Client: The target is a bacterial carrier domain-containing protein: MSEKIKKFVIHTIEKKGKLPNNCEIDSFNYIDSGYVDSMGIIKFVLNIEAEFEIELTESDMESPEFKTIGGLVNIIRKKITE

The starting nanobody, numbered sequentially, is: QVQLVESGGGVVQTGDSLMLSCTVSGHTLRNSVVGWFRQTPRKQREFVAAIYVRYNIAIYGNSVKGRFTVSRDNAKNMVYLRMNSLKPEDTAVYFCAVGSLYSYPAGQPGEYDYWGQGTQVTVSS

Backbone model:
């Protein structure tokens, strides 16, 4: 389950360009690195919600976990199991 | 029945601040985008700002960025537009509008489902 979630997240982020080859994926901050910016975040979140049939909220998006790939995968996994 | 009522308009001086309110009844805003638009008699409706309510994310038109702030009050089902450093060019009728979060309406007036009647803001030199 978590690997399926991670694959989707990475694929969606990589629409703007490949991730660095030598980065630790789970700790990669895809927000601060500019892969998803303030204008694109709404589409990004809506794509996630549609794929996994979940709702993300302000409190999820304000969480420091939201900014990293591993943290986002954990948030999504928890929403799926609720 | 969905109804939107703008309030807080008036006559102010250049450099003043004003806060407009949009009160929404008959529709819960959680899965909505609330947009602010403005219109003068000779021009088409201009996008001012919008808020994606569930995410608490705001976007702004270029002419107001840095001067205007949009915010929400979920308990009151209201959205606010705080207008600072007002200029004569900001004189207009201001409208709030509600659209679906899922249609992603932002600055596209045709994508909004419900509109208020508008409130006049006049900024004197």

Consultant: Every structure and outcome here is a computed prediction, with no laboratory measurement behind it.

Client: What does Leu101→Glu do in the binder's CDR3?

Consultant: Predicted binding is sharply reduced. Leu101 only grazes the target's Leu46, and the mutant cannot be placed reliably on the target. A carboxylate may be unwelcome beside that hydrophobic side chain, but this is an inference. The starting design remains the incumbent, the best so far.

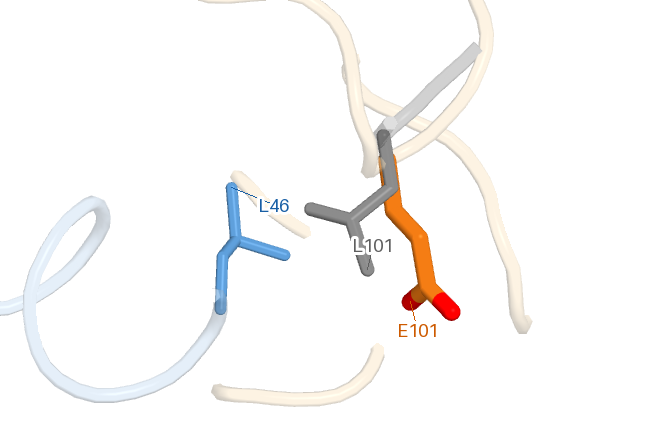
Leu101→Glu beside target Leu46, with the old side chain in gray, the new one in orange and the target in blue. Dashes in these pictures mark polar contacts in a single prediction; the description keeps to bonds found in a majority of the models.

Client: And Ile57→Gly, in CDR2?

Consultant: Predicted affinity is lower. Isoleucine rests against the target's helical Ile42, which glycine hardly reaches. The binder's Tyr102 gains a hydrogen bond to target Glu49, and its Tyr104 meets target Leu46, but these apparently cannot make up for the missing side chain.

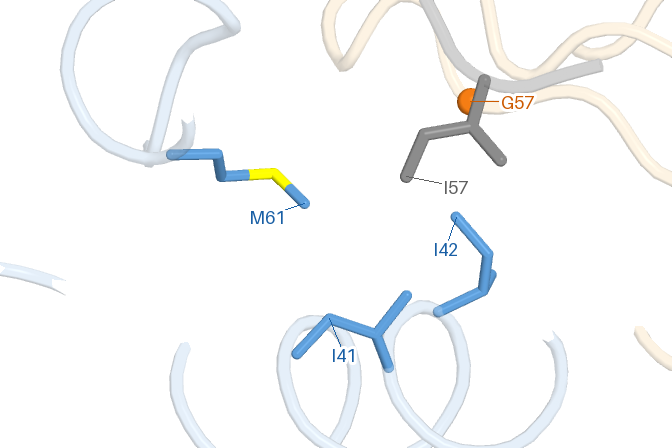
Ile57→Gly with target Ile41, Ile42 and Met61.

Client: How does Glu111→Asn fare in CDR3?

Consultant: It is predicted to be neutral. Neither residue keeps a steady contact with the target, so the charge removed here probably matters little. The incumbent keeps its glutamate.

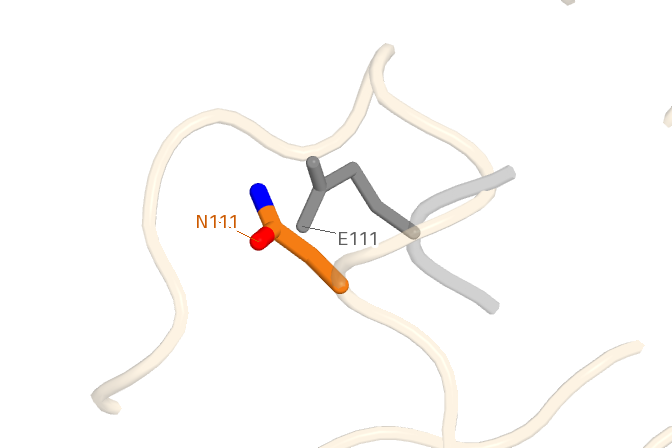
Glu111→Asn, with no target residue near enough to draw.

Client: What about Tyr104→Arg in the same loop?

Consultant: The replacement is predicted to be tolerated, though it is not carried forward. Tyrosine hydrogen-bonds to the backbone of target Met39 and lies against Ile42 and Lys43. Arginine instead lies against target Lys43 and Leu46, while the binder's Leu101 also settles onto Leu46. The new packing seems to offset what is lost.

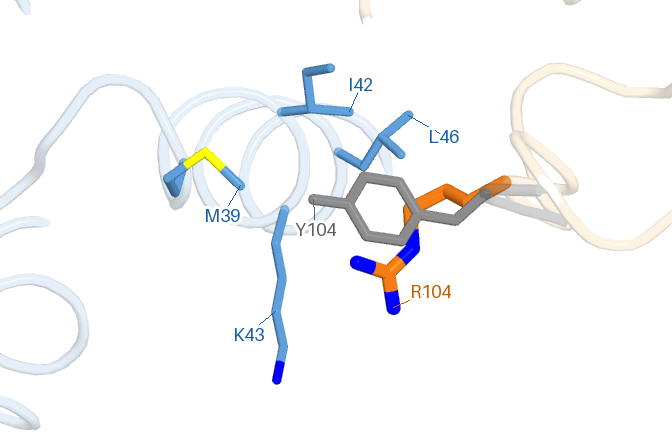
Tyr104→Arg with target Met39, Ile42, Lys43 and Leu46.

Client: What happens with Tyr55→Val in CDR2?

Consultant: Predicted binding is reduced. Tyrosine covers the target's Val45, Glu49 and Met61 and hydrogen-bonds to Glu49. Valine retains only Met61, presumably because it is too short to span the patch. The neighboring binder residue, Arg54, also loses its salt bridge to target Glu55.

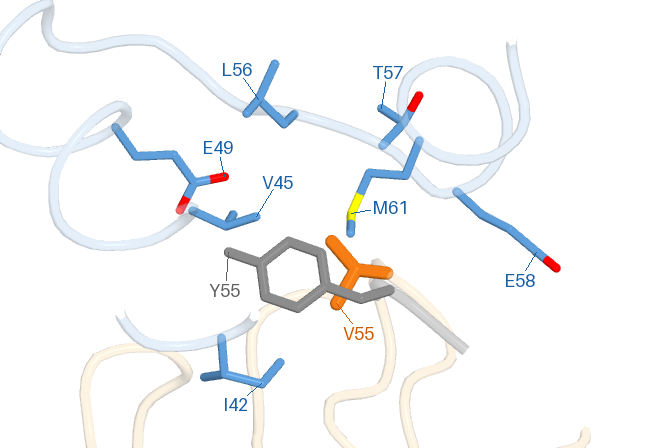
Tyr55→Val with target residues including Val45, Glu49 and Met61.

Client: And Tyr55→Glu?

Consultant: That is predicted to be severely damaging. No dependable bound arrangement emerges, so the new contacts are unknown. A plausible cause is that a ring which hydrogen-bonds to target Glu49 gives way to a negative charge that would repel it.

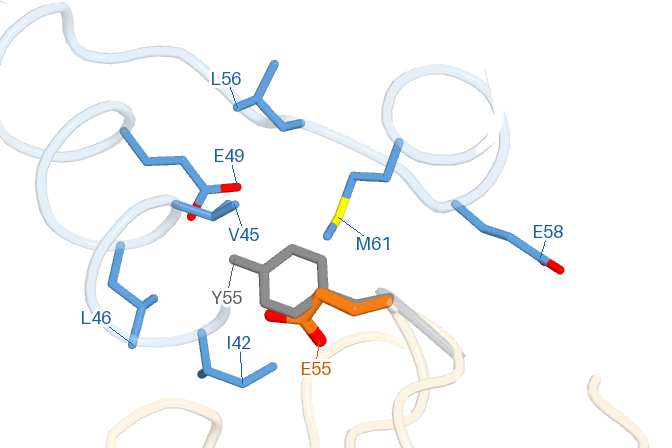
Tyr55→Glu laid onto the earlier design's pose, with target Val45, Glu49 and Met61 among the residues drawn.

Client: What does Asn56→Tyr do next door?

Consultant: Predicted binding is essentially unchanged, and asparagine stays. Both side chains lean on target Glu58, but only asparagine hydrogen-bonds to it. Meanwhile the binder's Ile57 picks up target Ile41, and its Arg54 loses the bridge to target Glu55. The asparagine's hydrogen bond looks dispensable, at least when packing remains.

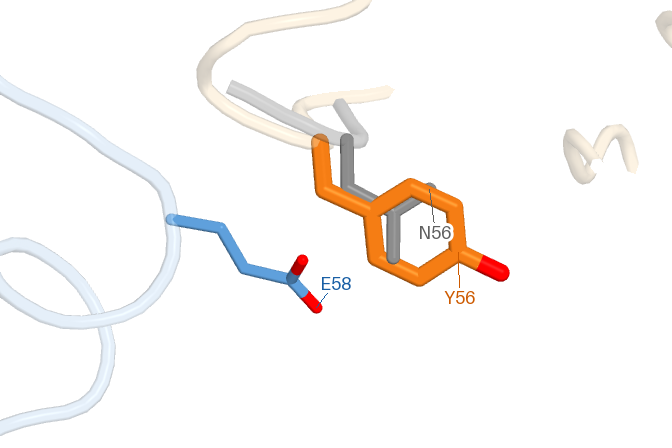
Asn56→Tyr beside target Glu58.

Client: How about Arg54→Phe, also in CDR2?

Consultant: Predicted affinity is far lower. Arginine forms salt bridges with the target's Glu49 and Glu55, and its backbone hydrogen-bonds to that of Glu58. The mutant has no trustworthy pose. Phenylalanine offers bulk without charge, which probably serves this acidic patch poorly.

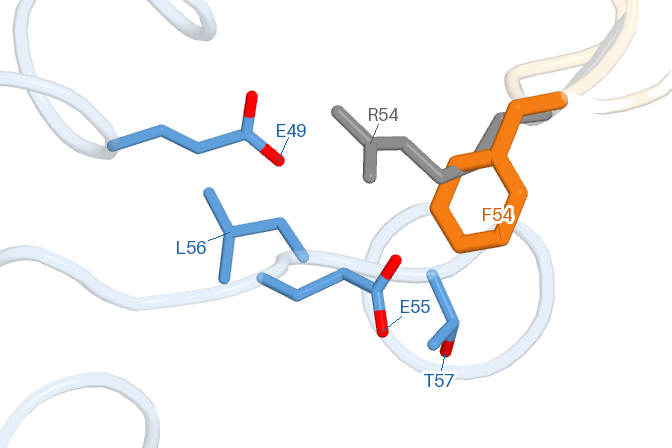
Arg54→Phe with target Glu49, Glu55, Leu56 and Thr57.

Client: And Arg54→Val?

Consultant: It too is predicted to be strongly deleterious, again with no reliable placement. Valine cannot form arginine's salt bridges. Since small and large hydrophobic residues both fare badly, the position likely needs a positive charge on a long side chain.

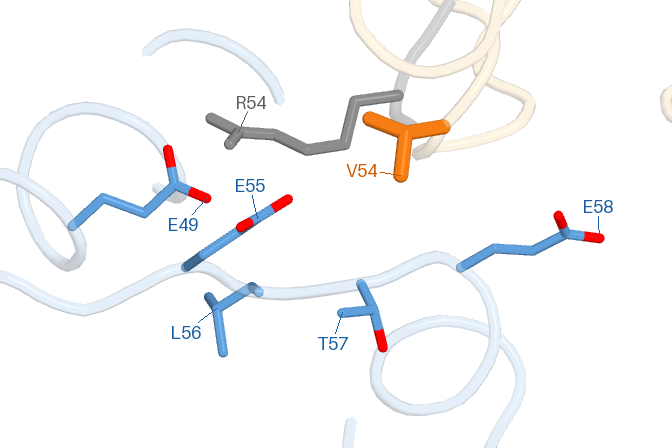
Arg54→Val with target residues including Glu49, Glu55 and Glu58.

Client: What comes of Ala106→Pro in CDR3?

Consultant: Predicted binding is improved, and this mutant becomes the incumbent. Alanine has no lasting contact, whereas proline sits against the target's Met39. Its ring gives methionine a nonpolar surface and may also stiffen the loop. The gain comes even though binder Arg54 loses its bridge to target Glu55.

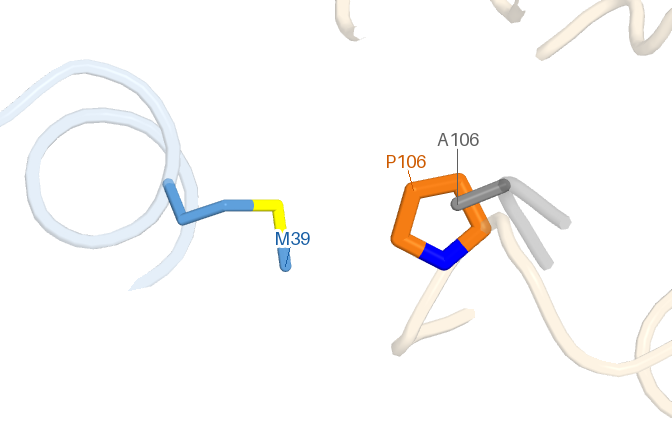
Ala106→Pro beside target Met39.

Client: With Pro106 in place, what does Ile57→Phe do?

Consultant: Predicted affinity is higher, so Phe57 joins Pro106 in the incumbent. Isoleucine in this background touches the target's Ile42 and Met61. Phenylalanine keeps both and extends to Ser38 and Ile41, and the bridge from binder Arg54 to target Glu55 returns. Taken with the glycine result, this suggests that the largely hydrophobic helical surface rewards fuller coverage.

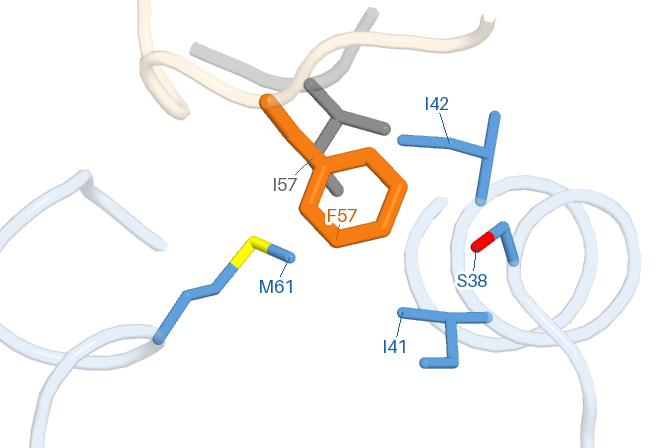
Ile57→Phe with target Ser38, Ile41, Ile42 and Met61.

Client: How does Tyr102→Lys fare in CDR3?

Consultant: It is predicted to be advantageous, and the incumbent now carries Phe57, Lys102 and Pro106. The contacts do not explain why: tyrosine rests on target Leu46, lysine merely brushes it, and binder Arg54 again loses target Glu55. A positive charge might suit the nearby target Glu49, but lysine shows no salt bridge to it.

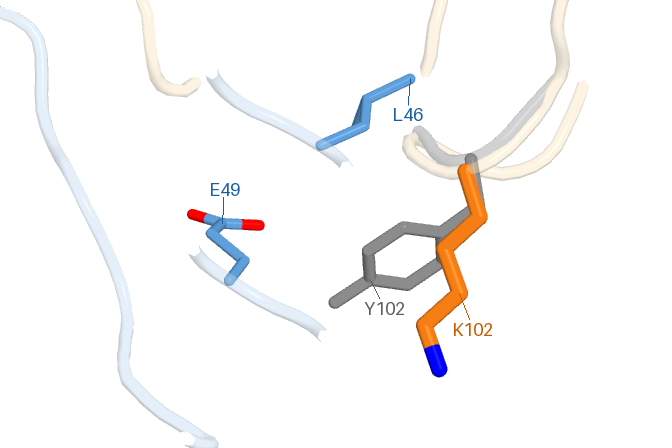
Tyr102→Lys with target Leu46 and Glu49.

Client: What about Pro106→Ser on that incumbent?

Consultant: Predicted binding is greatly reduced. Serine gives up proline's contact with target Met39. Packing also lapses between binder Tyr104, Phe57 and Ile59 and target Met39, Met61 and Ile42, respectively. Gains elsewhere, including a hydrogen bond from Tyr104 to the Met39 backbone, do not compensate. Proline may therefore help seat the surrounding interface as well as making its own contact.

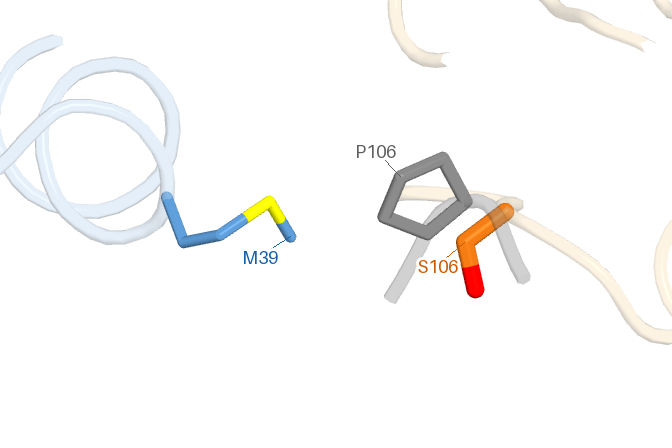
Pro106→Ser beside target Met39.

Client: And Tyr55→Gln in CDR2?

Consultant: Expected affinity is much lower. The incumbent's tyrosine touches target Ile42, Val45, Leu46, Glu49, Leu56 and Met61. Glutamine preserves the hydrogen bond to Glu49 but no longer packs against Leu46, Glu49 or Leu56. The hydrogen bond seems insufficient without the ring's broad surface.

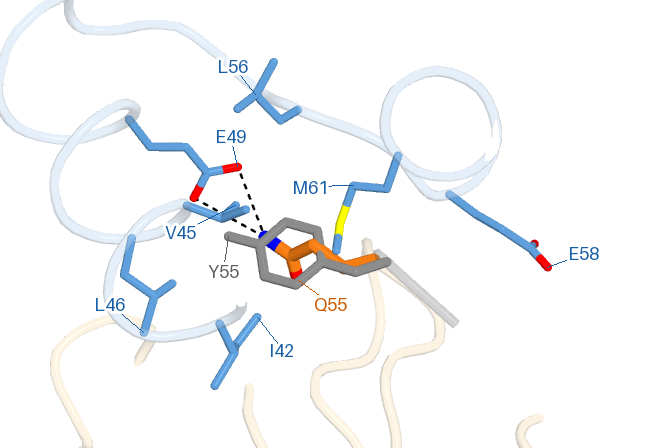
Tyr55→Gln with target residues including Val45, Leu46, Glu49 and Leu56.

Client: What is the effect of Arg54→Gly?

Consultant: The replacement is predicted to be highly damaging. Here arginine bridges to target Glu49, lies along Glu55 and hydrogen-bonds to the backbone at Leu56 and Glu58. Glycine holds none of these, and the salt bridge from the binder's CDR1 residue Arg30 to target Glu55 also disappears. Arg54 appears to anchor the binder along this target loop.

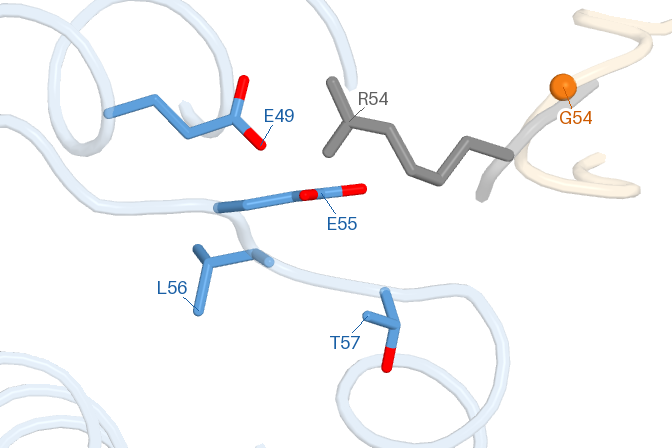
Arg54→Gly with target Glu49, Glu55, Leu56 and Thr57.

Client: How does Tyr52→Leu turn out in CDR2?

Consultant: Modelled binding is markedly reduced. Tyrosine presses on target Ile42, while leucine scarcely meets it. Binder Phe57 also loses target Ser38 and Met61, and binder Ile59 loses target Met39. The ring may brace its neighbors in a way that leucine, though hydrophobic, cannot.

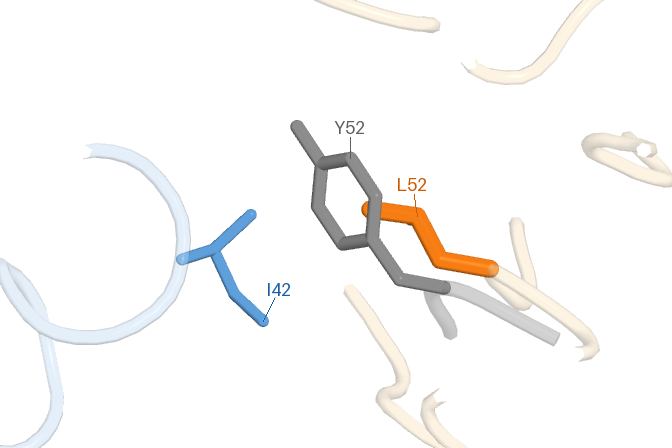
Tyr52→Leu beside target Ile42.

Client: What does Tyr55→Glu do in the present incumbent?

Consultant: As in the starting design, predicted affinity is far lower. This time there is a pose to inspect: the binder's new glutamate touches target Ile42 and Met61 but loses the rest of tyrosine's contacts and sits close to the negative charge of target Glu49. That supports repulsion, compounded by lost packing, as the explanation.

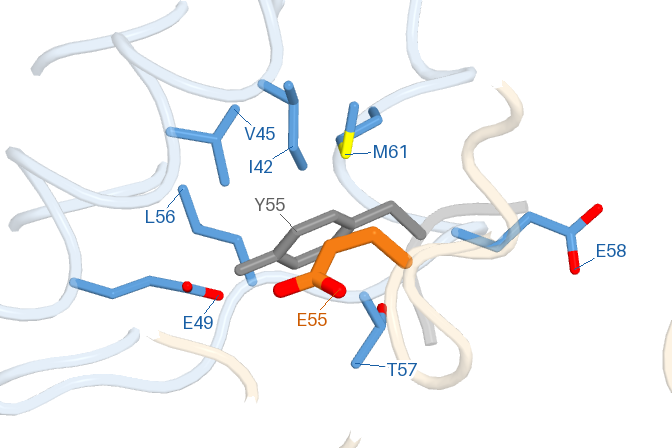
Tyr55→Glu with target residues including Ile42, Glu49 and Met61.

Client: And Phe57→Trp?

Consultant: It is predicted to be neutral, so phenylalanine stays. Tryptophan still covers target Ile41, Ile42 and Met61, and it hydrogen-bonds to the side chain and backbone of Ser38, while binder Tyr104 loses target Leu46. Either aromatic ring seems to fill the site adequately, and the added hydrogen bonds bring no net gain.

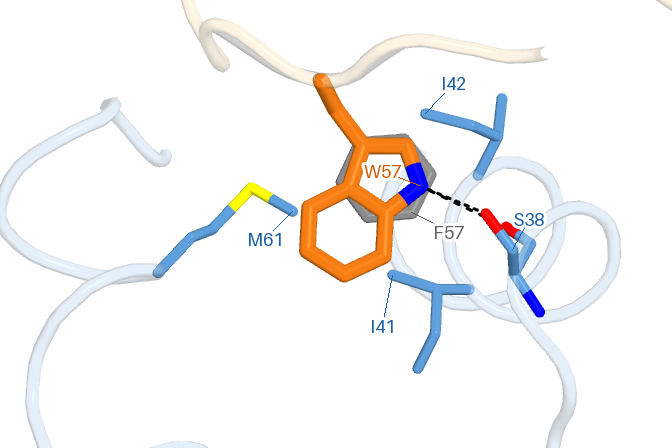
Phe57→Trp with target Ser38, Ile41, Ile42 and Met61.

Client: What happens with Tyr55→Phe?

Consultant: This is predicted to be strongly deleterious. Phenylalanine touches the same target residues as tyrosine but lacks the hydroxyl that hydrogen-bonds to Glu49. Binder Phe57, Ile59 and Tyr104 also lose some packing. Covering a carboxylate without offering it a partner is probably costly. Read alongside the glutamine mutant, this suggests that the position needs ring and hydroxyl together.

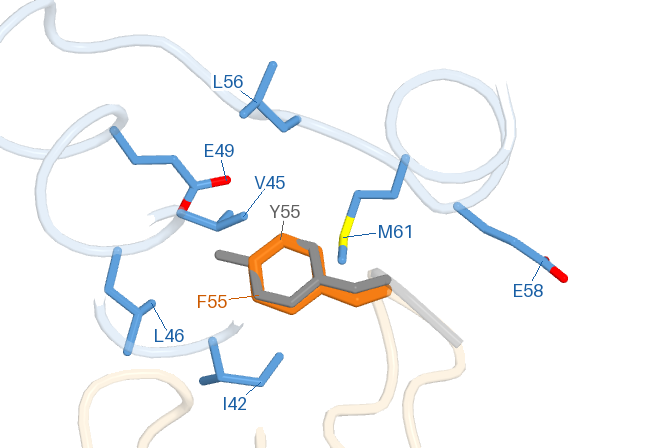
Tyr55→Phe with target residues including Val45, Leu46, Glu49 and Met61.

Client: Which design is best overall?

Consultant: The one carrying Ile57→Phe + Tyr102→Lys + Ala106→Pro. Its predicted binding is greatly improved over the start, and its interface is modelled with confidence.

Its sequence is: QVQLVESGGGVVQTGDSLMLSCTVSGHTLRNSVVGWFRQTPRKQREFVAAIYVRYNFAIYGNSVKGRFTVSRDNAKNMVYLRMNSLKPEDTAVYFCAVGSLKSYPPGQPGEYDYWGQGTQVTVSS

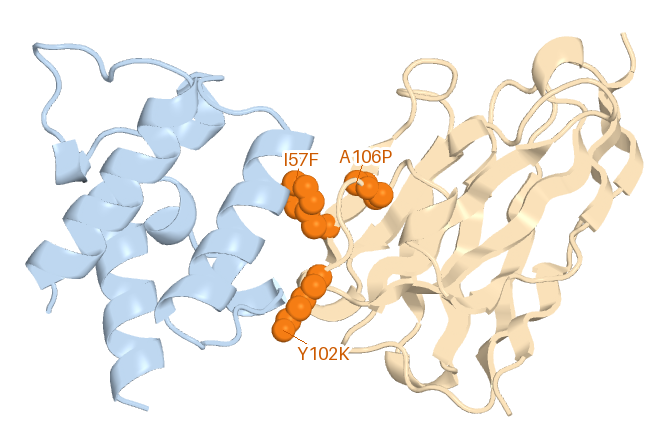
The whole final complex, with the target in pale blue, the binder in pale orange and the side chains that differ from the start as orange spheres.

Client: So what does this target want from a binder?

Consultant: The predictions favor a binder that covers the hydrophobic helical surface around target Met39, Ile42 and Met61 while pairing with the adjacent glutamates. CDR2 carries much of this. Its Arg54 supplies a long, positive side chain for target Glu49 and the neighboring loop, and its Tyr55 supplies both a broad ring and a hydroxyl for Glu49. Binder position 52 favors tyrosine over leucine, and position 57 favors a large aromatic, either phenylalanine or tryptophan.

In CDR3, the predictions favor Pro106 against target Met39 and, for less clear reasons, lysine at 102. Binder positions 56, 104 and 111 each tolerate the replacement tried. The binder's Arg30 and framework Arg72 form salt bridges with target Glu55 and Glu58, respectively, and its Ile59 rests on target Met39 and Ile42, though no mutant tests them.

The changes to avoid in the binder are glutamate at 55 or 101, loss of the arginine at 54, loss of either ring or hydroxyl at 55, and trimming the side chains that pack at 52, 57 and 106.